# Designing a minibinder against a bacterial MobB domain

A tryptophan on a helix is the most distinctive residue of this site on a bacterial molybdopterin-guanine dinucleotide biosynthesis protein B (MobB) domain-containing protein. All structures and binding outcomes here came from a model, and none was measured.

Target sequence: MKIVVISGAHKGVGKTALARKILKNLKGFGAIKTTISKENISITSKDEAIEVPGKDTALLKEAGAEKVALITSPRKDLGWALKVALGMVSGCKGVIIEGTSVLNHVKSDVAILIKAEGKKTKESAKKALKKVDLVISSNEFDKAVRFVKEKIK

Starting minibinder, 94 residues: MKKLTYKERLKKMEKELNGTSEERKKFLREQAKEAGVDDSILDDEVLEKLQAYLQLVLNSEDGKVPDNFFELFDVTQEEYEKFEKILKNFLKKN

This is the structural model for those sequences.
């Protein structure tokens, strides 16, 4: 199973939009969306949670993800939560995982960082820079799609 | 007076698993005790494996874990049999 990580320097940099664009260009891929919480862990792939209109998970499914899992987790539990979510999307040819902290917990075949325009990189994103294969801005999504297709061939 | 259906019991399990870490550990230990599983094996690592088992079963269409479950979580056959016993006991309770 191929693993593509999409990481972002800040909230709202377009991680889901890039993931959707990649999914529309790949067959047989699942998706995992991560959200950091203070205390609660929730890991689900159930349609009633994933296919809520307007949610990022529903947009990932619409874009062609065969299976979608959603993680809500504290940072300390993210590695374990990712293992569970990988089990939920097993059988797919690959998976797109979106989240900044994900790079510390999974070995990826491709890792992409979307940097925010005009503002400085936070400390967590500096560590991610050492682990990514490609850094793009939000207007370079076509470059990222080509890069992923070439690498996971 | 109420009897929970299989589906309602699954929803109850999901709600309990989505609590705080302490609420979840307490719930899991109680279910193991009610199923007759020896408390001495339920360290934090085994509880995490049990939680993973339950999360995967609850989110499957066929009630089965994925083929790579044993490898992914380093689960022994003995641990797996105890996890099945705990789930089975929970699902048949009224």
């Amino acid at each position: 199973m191929k693993i593509v990580v999409i990481s972002g320097a800040h909230k709202g940099v377009g991680k889901t939009a890039l993931a959707r664009k990649i999914l529309k260009n790949l067959k047989g891929f699942g998706a995992i969306k991560t959200t950091i919480s203070k205390e609660n862990i929730s890991i689900t792939s159930k349609d009633e949670a994933i296919e809520v209109p307007g949610k990022d998970t529903a947009l990932l499914k619409e874009a062609g993800a065969e299976k979608v899992a959603l993680i809500t987790s504290p940072r300390k539990d993210l590695g374990w939560a990712l293992k569970v979510a990988l089990g939920m999307v097993s059988g797919c040819k690959g998976v797109i995982i979106e989240g900044t902290s994900v790079l510390n917990h999974v070995k990826s075949d491709v890792a992409i960082l979307i940097k925010a325009e005009g503002k400085k990189t936070k400390e967590s994103a500096k560590k991610a820079l050492k682990k990514v294969d490609l850094v793009i801005s939000s207007n370079e999504f076509d470059k990222a799609v080509r890069f992923v297709k070439e690498k996971i061939k | 007076m109420k009897k929970l259906t299989y589906k309602e019991r699954l929803k109850k399990m999901e709600k309990e698993l989505n609590g705080t870490s302490e609420e979840r550990k307490k719930f899991l230990r109680e279910q193991a005790k009610e199923a007759g599983v020896d408390d001495s094996i339920l360290d934090d690592e085994v509880l995490e494996k049990l939680q993973a088992y339950l999360q995967l079963v609850l989110n499957s269409e066929d009630g089965k874990v994925p083929d790579n479950f044993f490898e992914l979580f380093d689960v022994t056959q003995e641990e797996y049999e105890k996890f099945e016993k705990i789930l089975k006991n929970f699902l048949k309770k009224n």

The site comprised the target helix bearing W80, K83, V84, G87 and M88, and the loop and strand from E39 to K46. Each variant was built on the current lead, initially the starting design. Mutations always refer to the binder.

## 1. L17K/A52Q/L56Y/L58F

Predicted affinity for L17K/A52Q/L56Y/L58F fell far below that of the current lead. Binder L56 had rested against target V84, G87 and M88, and A52 had grazed W80 and V84. Larger side chains may have crowded this surface, but the model could not place the variant reliably.

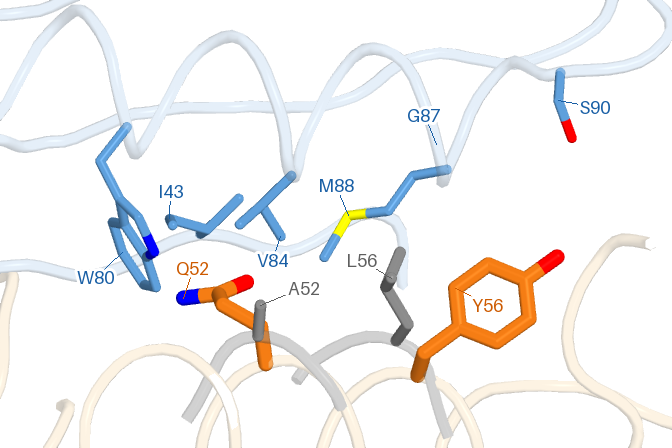
L56Y and A52Q laid onto the earlier pose near target W80, V84, G87 and M88, with old side chains gray, new ones orange and target residues blue. Here and below, any dashes link polar atoms that lie close in one sampled model; the description keeps to bonds found in a majority of the models.

## 2. N18H/G19N/Q55H/F73T

This variant was expected to bind more weakly than the current lead. Binder H18 kept the contact with target S42, and H55 gained packing against I43, W80 and V84. However, T73 lost the phenylalanine's contacts with target K83 and V84, and binder N59 stopped packing against T44. Those losses may have outweighed the gains.

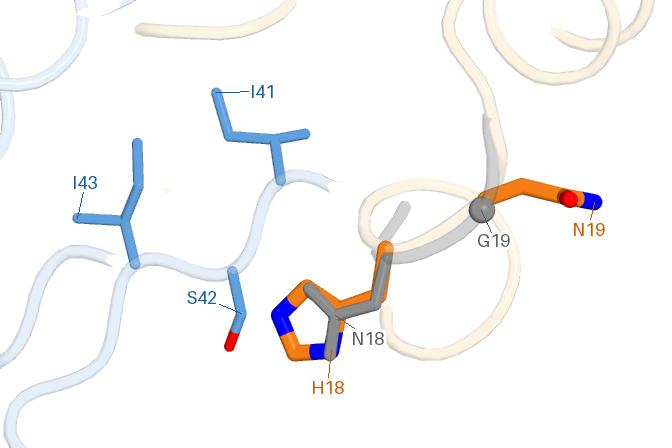
N18H and G19N beside target I41, S42 and I43.

## 3. L17E/E48F/L58M/N59L

Modeling suggested that L17E/E48F/L58M/N59L greatly loosened binding, leaving no dependable complex. Binder N59 had hydrogen-bonded to target T44 and the S45 backbone. A leucine side chain can make neither bond, which plausibly contributed, although the accompanying mutations included replacing E48 against target W80.

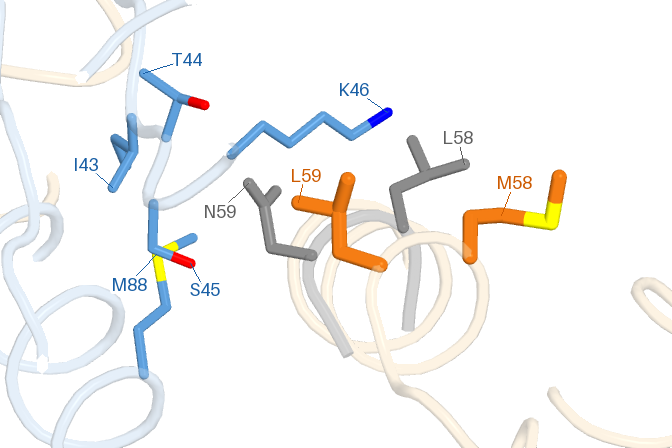
N59L and L58M laid onto the earlier pose near target T44, S45 and K46.

## 4. L17H/N59T

With L17H/N59T, predicted binding was sharply diminished, and the binder's position became uncertain. Threonine is polar but shorter than asparagine, so it may not have reached target T44 and S45. Binder L17 had only brushed target I41, but its replacement could also have disturbed the fold.

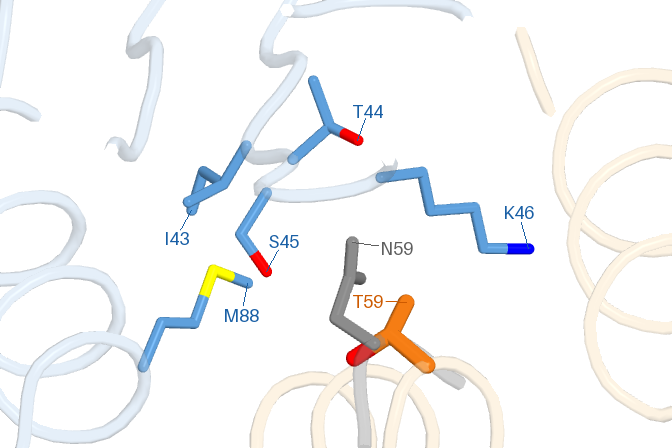
N59T laid onto the earlier pose near target T44, S45 and K46.

## 5. N18Y/E48D/L56G/F73K

Applied to the current lead, N18Y/E48D/L56G/F73K strongly disfavored binding in the model, which found no convincing arrangement. Binder L56 and F73 had together covered target K83, V84, G87 and M88. Glycine removed a side chain and lysine put a positive charge near target K83, both likely poor matches for this patch.

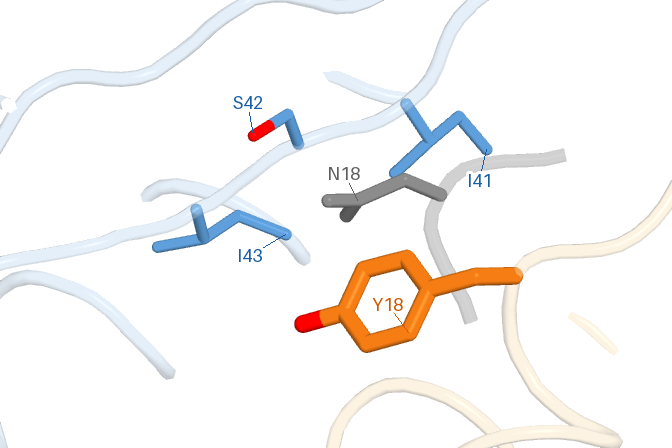
N18Y beside target I41, S42 and I43.

## 6. N59I/F73Y

For N59I/F73Y, computed affinity dropped steeply, and no trustworthy pose emerged. Isoleucine could not supply the side-chain hydrogen bonds to target T44 and S45, while tyrosine added a hydroxyl to the ring that had met K83 and V84. Either could have been responsible.

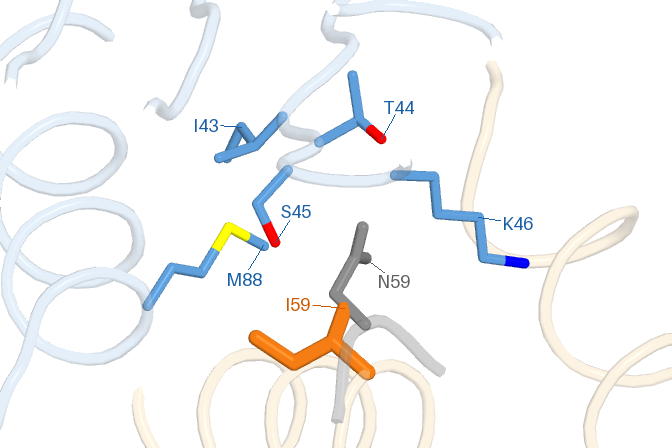
N59I near target T44, S45, K46 and M88.

## 7. L17F/T20Y/A52F/Q55N

The L17F/T20Y/A52F/Q55N variant was predicted to bind far more weakly than the current lead. All four original residues had touched the target only lightly, so lost contacts hardly explained why docking became unreliable. The new aromatic rings may not have fitted, for example at binder position 52 beside target W80 and V84.

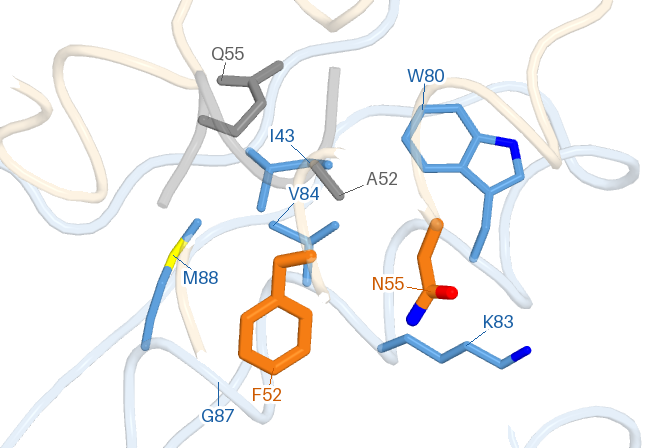
A52F and Q55N near target I43, W80 and V84.

## 8. K11W/Q51K/L58E/F73V

The model suggested that K11W/Q51K/L58E/F73V loosened binding severely, and it gave no credible complex. Binder Q51 had lain against target W80, and F73 against K83 and V84. Valine is hydrophobic but probably too short to replace the ring, though its effect was not isolated.

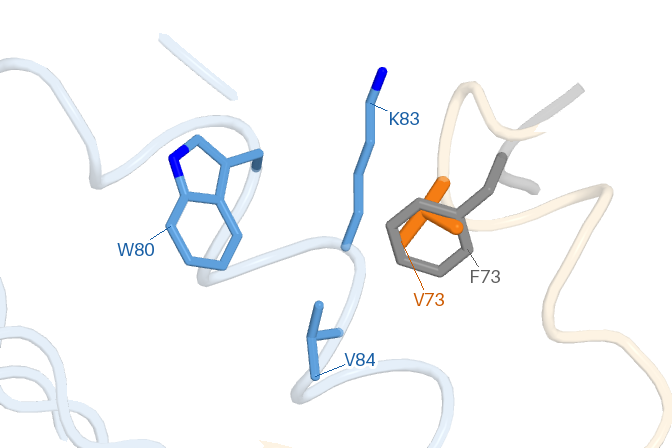
F73V near target W80, K83 and V84.

## 9. Y6P/N18S

Y6P/N18S enhanced predicted binding and became the current lead. Binder position 6 had no lasting target contact before or after. S18 gave up the asparagine's packing against target S42 and only skimmed N40 and I41, while binder R24 newly settled against target I41. A smaller residue may have let the loop sit better, consistent with the poorer variants carrying histidine or tyrosine there.

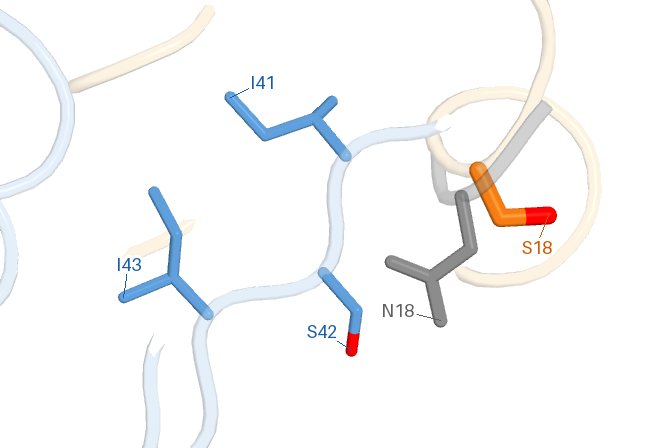
N18S beside target I41, S42 and I43.

## 10. L72I/F73P

On the new lead, L72I/F73P was computed to disfavor binding heavily. Binder L72 and F73 had both leaned on target K83, with F73 also reaching V84, but their replacements made only glancing contact. The salt bridge from binder E14 to target K46 and the packing of binder A52 against W80 also vanished. Proline may have distorted its helix and shifted the interface.

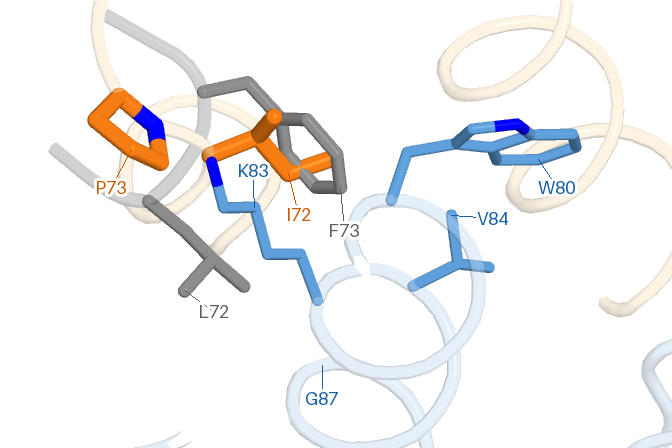
L72I and F73P near target K83, V84 and G87.

## 11. E14Q/I41V/D44E/Q55L

Predicted affinity rose for E14Q/I41V/D44E/Q55L, which became the current lead. Binder L55 nestled against target I43 and V84, hydrophobic residues that glutamine had scarcely reached. Binder Q14 traded the salt bridge with target K46 for a hydrogen bond to the I43 backbone, and binder G19 and T20 gained backbone hydrogen bonds with target I41 and N40, respectively.

Binder positions 41 and 44 stayed off the interface. That made Q55L and E14Q the likelier contributors, though neither was tested alone.

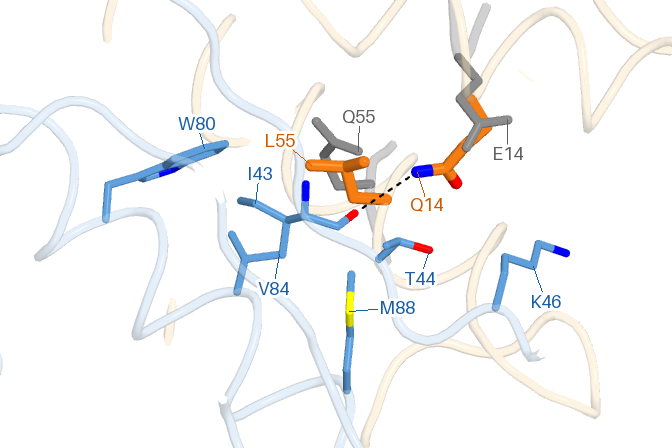
Q55L and E14Q near target I43, T44, K46 and V84.

## 12. L17F/R24K/E48D/L72Y

Much weaker binding than the current lead's was expected for L17F/R24K/E48D/L72Y, whose placement was unresolved. Binder R24, E48 and L72 had contacted target I41, W80 and K83, respectively. Shortening the first two and enlarging the third may have spoiled the fit despite broadly similar chemistry, and L17F could also have contributed.

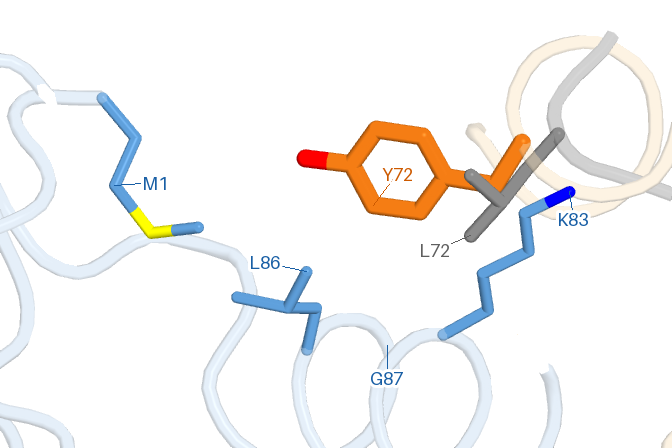
L72Y near target K83, L86 and G87.

## 13. K7E/E61N

The modeled complex suggested that K7E/E61N left binding about the same, and the mutations were not carried forward. Neither binder position engaged the target before or after, which probably explains why the charge changes were tolerated.

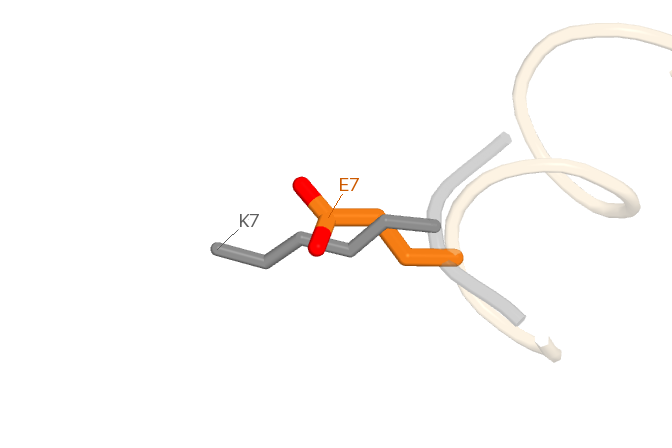
K7E, with no target residue close enough to be drawn.

## 14. R9A/L28A/L58A/Q77E

With R9A/L28A/L58A/Q77E, predicted binding was enhanced, and this variant became the current lead. Of the mutated residues, only L58 had engaged the target, through a backbone hydrogen bond to K46, which A58 merely grazed. Elsewhere, binder L55 gained packing against target W80, P66 reached S90, and L72 moved from K83 to L86. The binder may have reseated on the target helix, but the contacts did not reveal which mutation caused this.

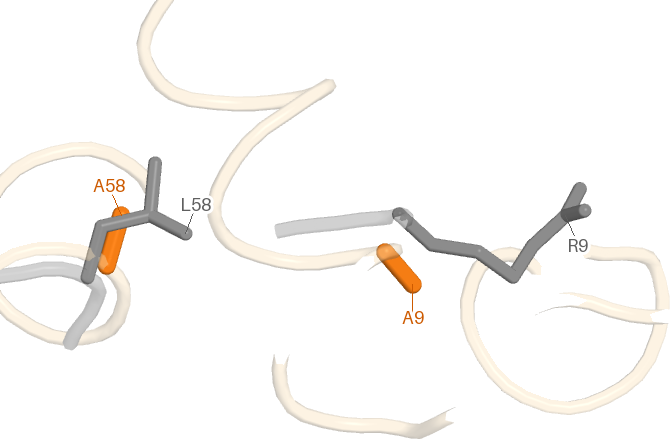
L58A and R9A, with no target residue close enough to be drawn.

## 15. Q14K/A52G/N68D/T76S

Q14K/A52G/N68D/T76S strongly disfavored binding in the prediction, with no well-defined complex. Binder Q14 and N68 had hydrogen-bonded to the backbones of target I43 and L86, and A52 had sat against W80. Charged side chains may have been poor substitutes for the amides, while glycine removed the methyl group and could have destabilized its helix.

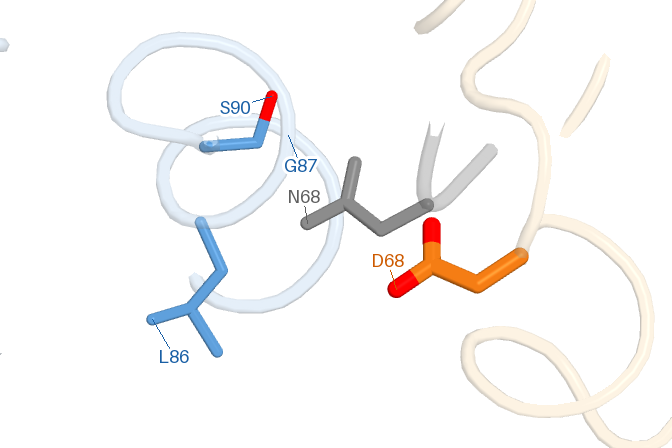
N68D near target L86, G87 and S90.

## 16. T20S/S21K

For T20S/S21K, computed affinity stayed roughly level, so the lead was unchanged. Binder S20 brushed target E39 and N40 just as threonine had. Binder K21 formed a salt bridge with target D77, but A52 lost its packing against W80. The two changes may have offset each other, or the salt bridge may have been worth little.

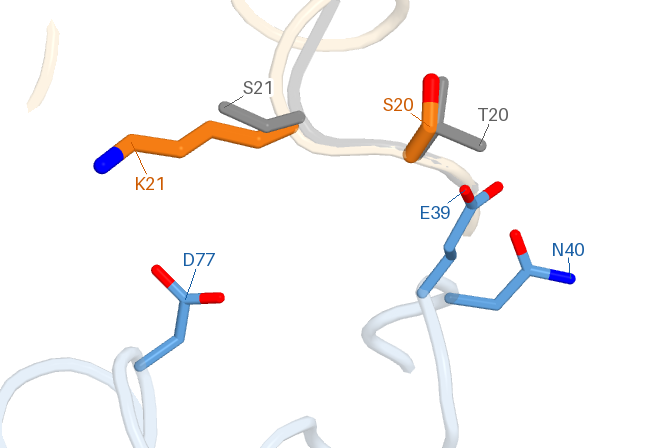
T20S and S21K near target E39, N40 and D77.

## 17. L55W/P66E

L55W/P66E was expected to bind far more weakly than the current lead. Binder W55 kept the contacts with target W80 and V84 and spread across I41, S42 and I43, hydrogen-bonding to the I43 backbone. Meanwhile, binder Q14 lost its bond to that backbone, R24 left target I41, and E48 left W80. Binder E66 also lacked the proline's contact with target G87. The bulky indole may have displaced existing interactions, though P66E could share the blame.

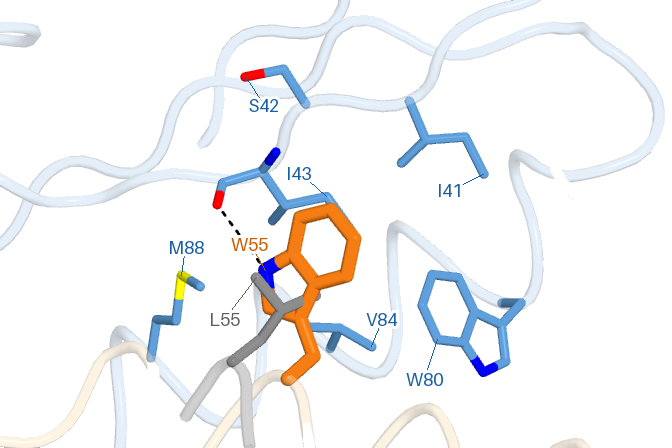
L55W near target I41, S42, I43, W80 and V84.

## The final design

The best design was variant 14, which also carried the mutations of variants 9 and 11. Its interface was modeled with confidence, and its predicted binding was far better than the starting design's.

Final sequence: MKKLTPKEALKKMQKELSGTSEERKKFAREQAKEAGVDDSVLDEEVLEKLQAYLLLVANSEDGKVPDNFFELFDVTEEEYEKFEKILKNFLKKN

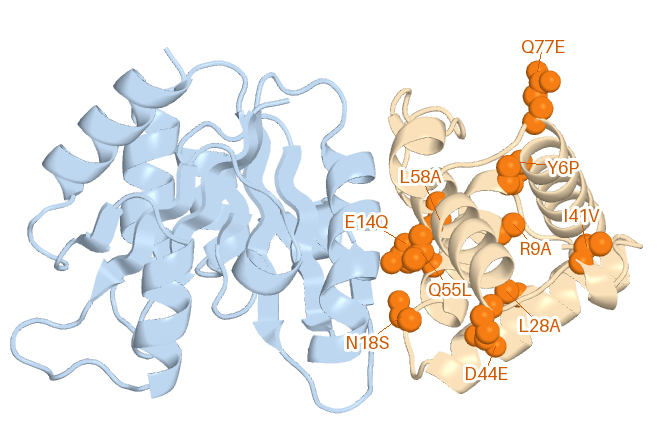
The whole final complex, with the target pale blue, the binder pale orange and side chains that differ from the start as orange spheres.

## What the target wants

Because mutations always came in groups, preferences at single positions are inferences. Along the target helix, the predictions favored close hydrophobic packing: binder L55 against W80 and V84, L56 against V84, G87 and M88, and F73 against K83 and V84. Binder E48, Q51 and a small A52 flanked target W80, while P66 and L72 covered G87 and L86.

Where the target offered backbone or a hydroxyl, the predictions favored neutral amides: binder N59 for T44 and S45, Q14 for I43, and N68 for L86. Target I41 was held by the backbone of binder G19 and the side chain of R24. Small residues at binder positions 18 and 58 accompanied predicted gains.

The predictions argued against replacing binder L17, A52, L56, N59 or F73, since every variant that did so fared worse. They also cautioned against tryptophan at binder position 55 and proline at 73. Extra contacts brought no predicted benefit in the variants that lost packing against target W80 or the helix around it.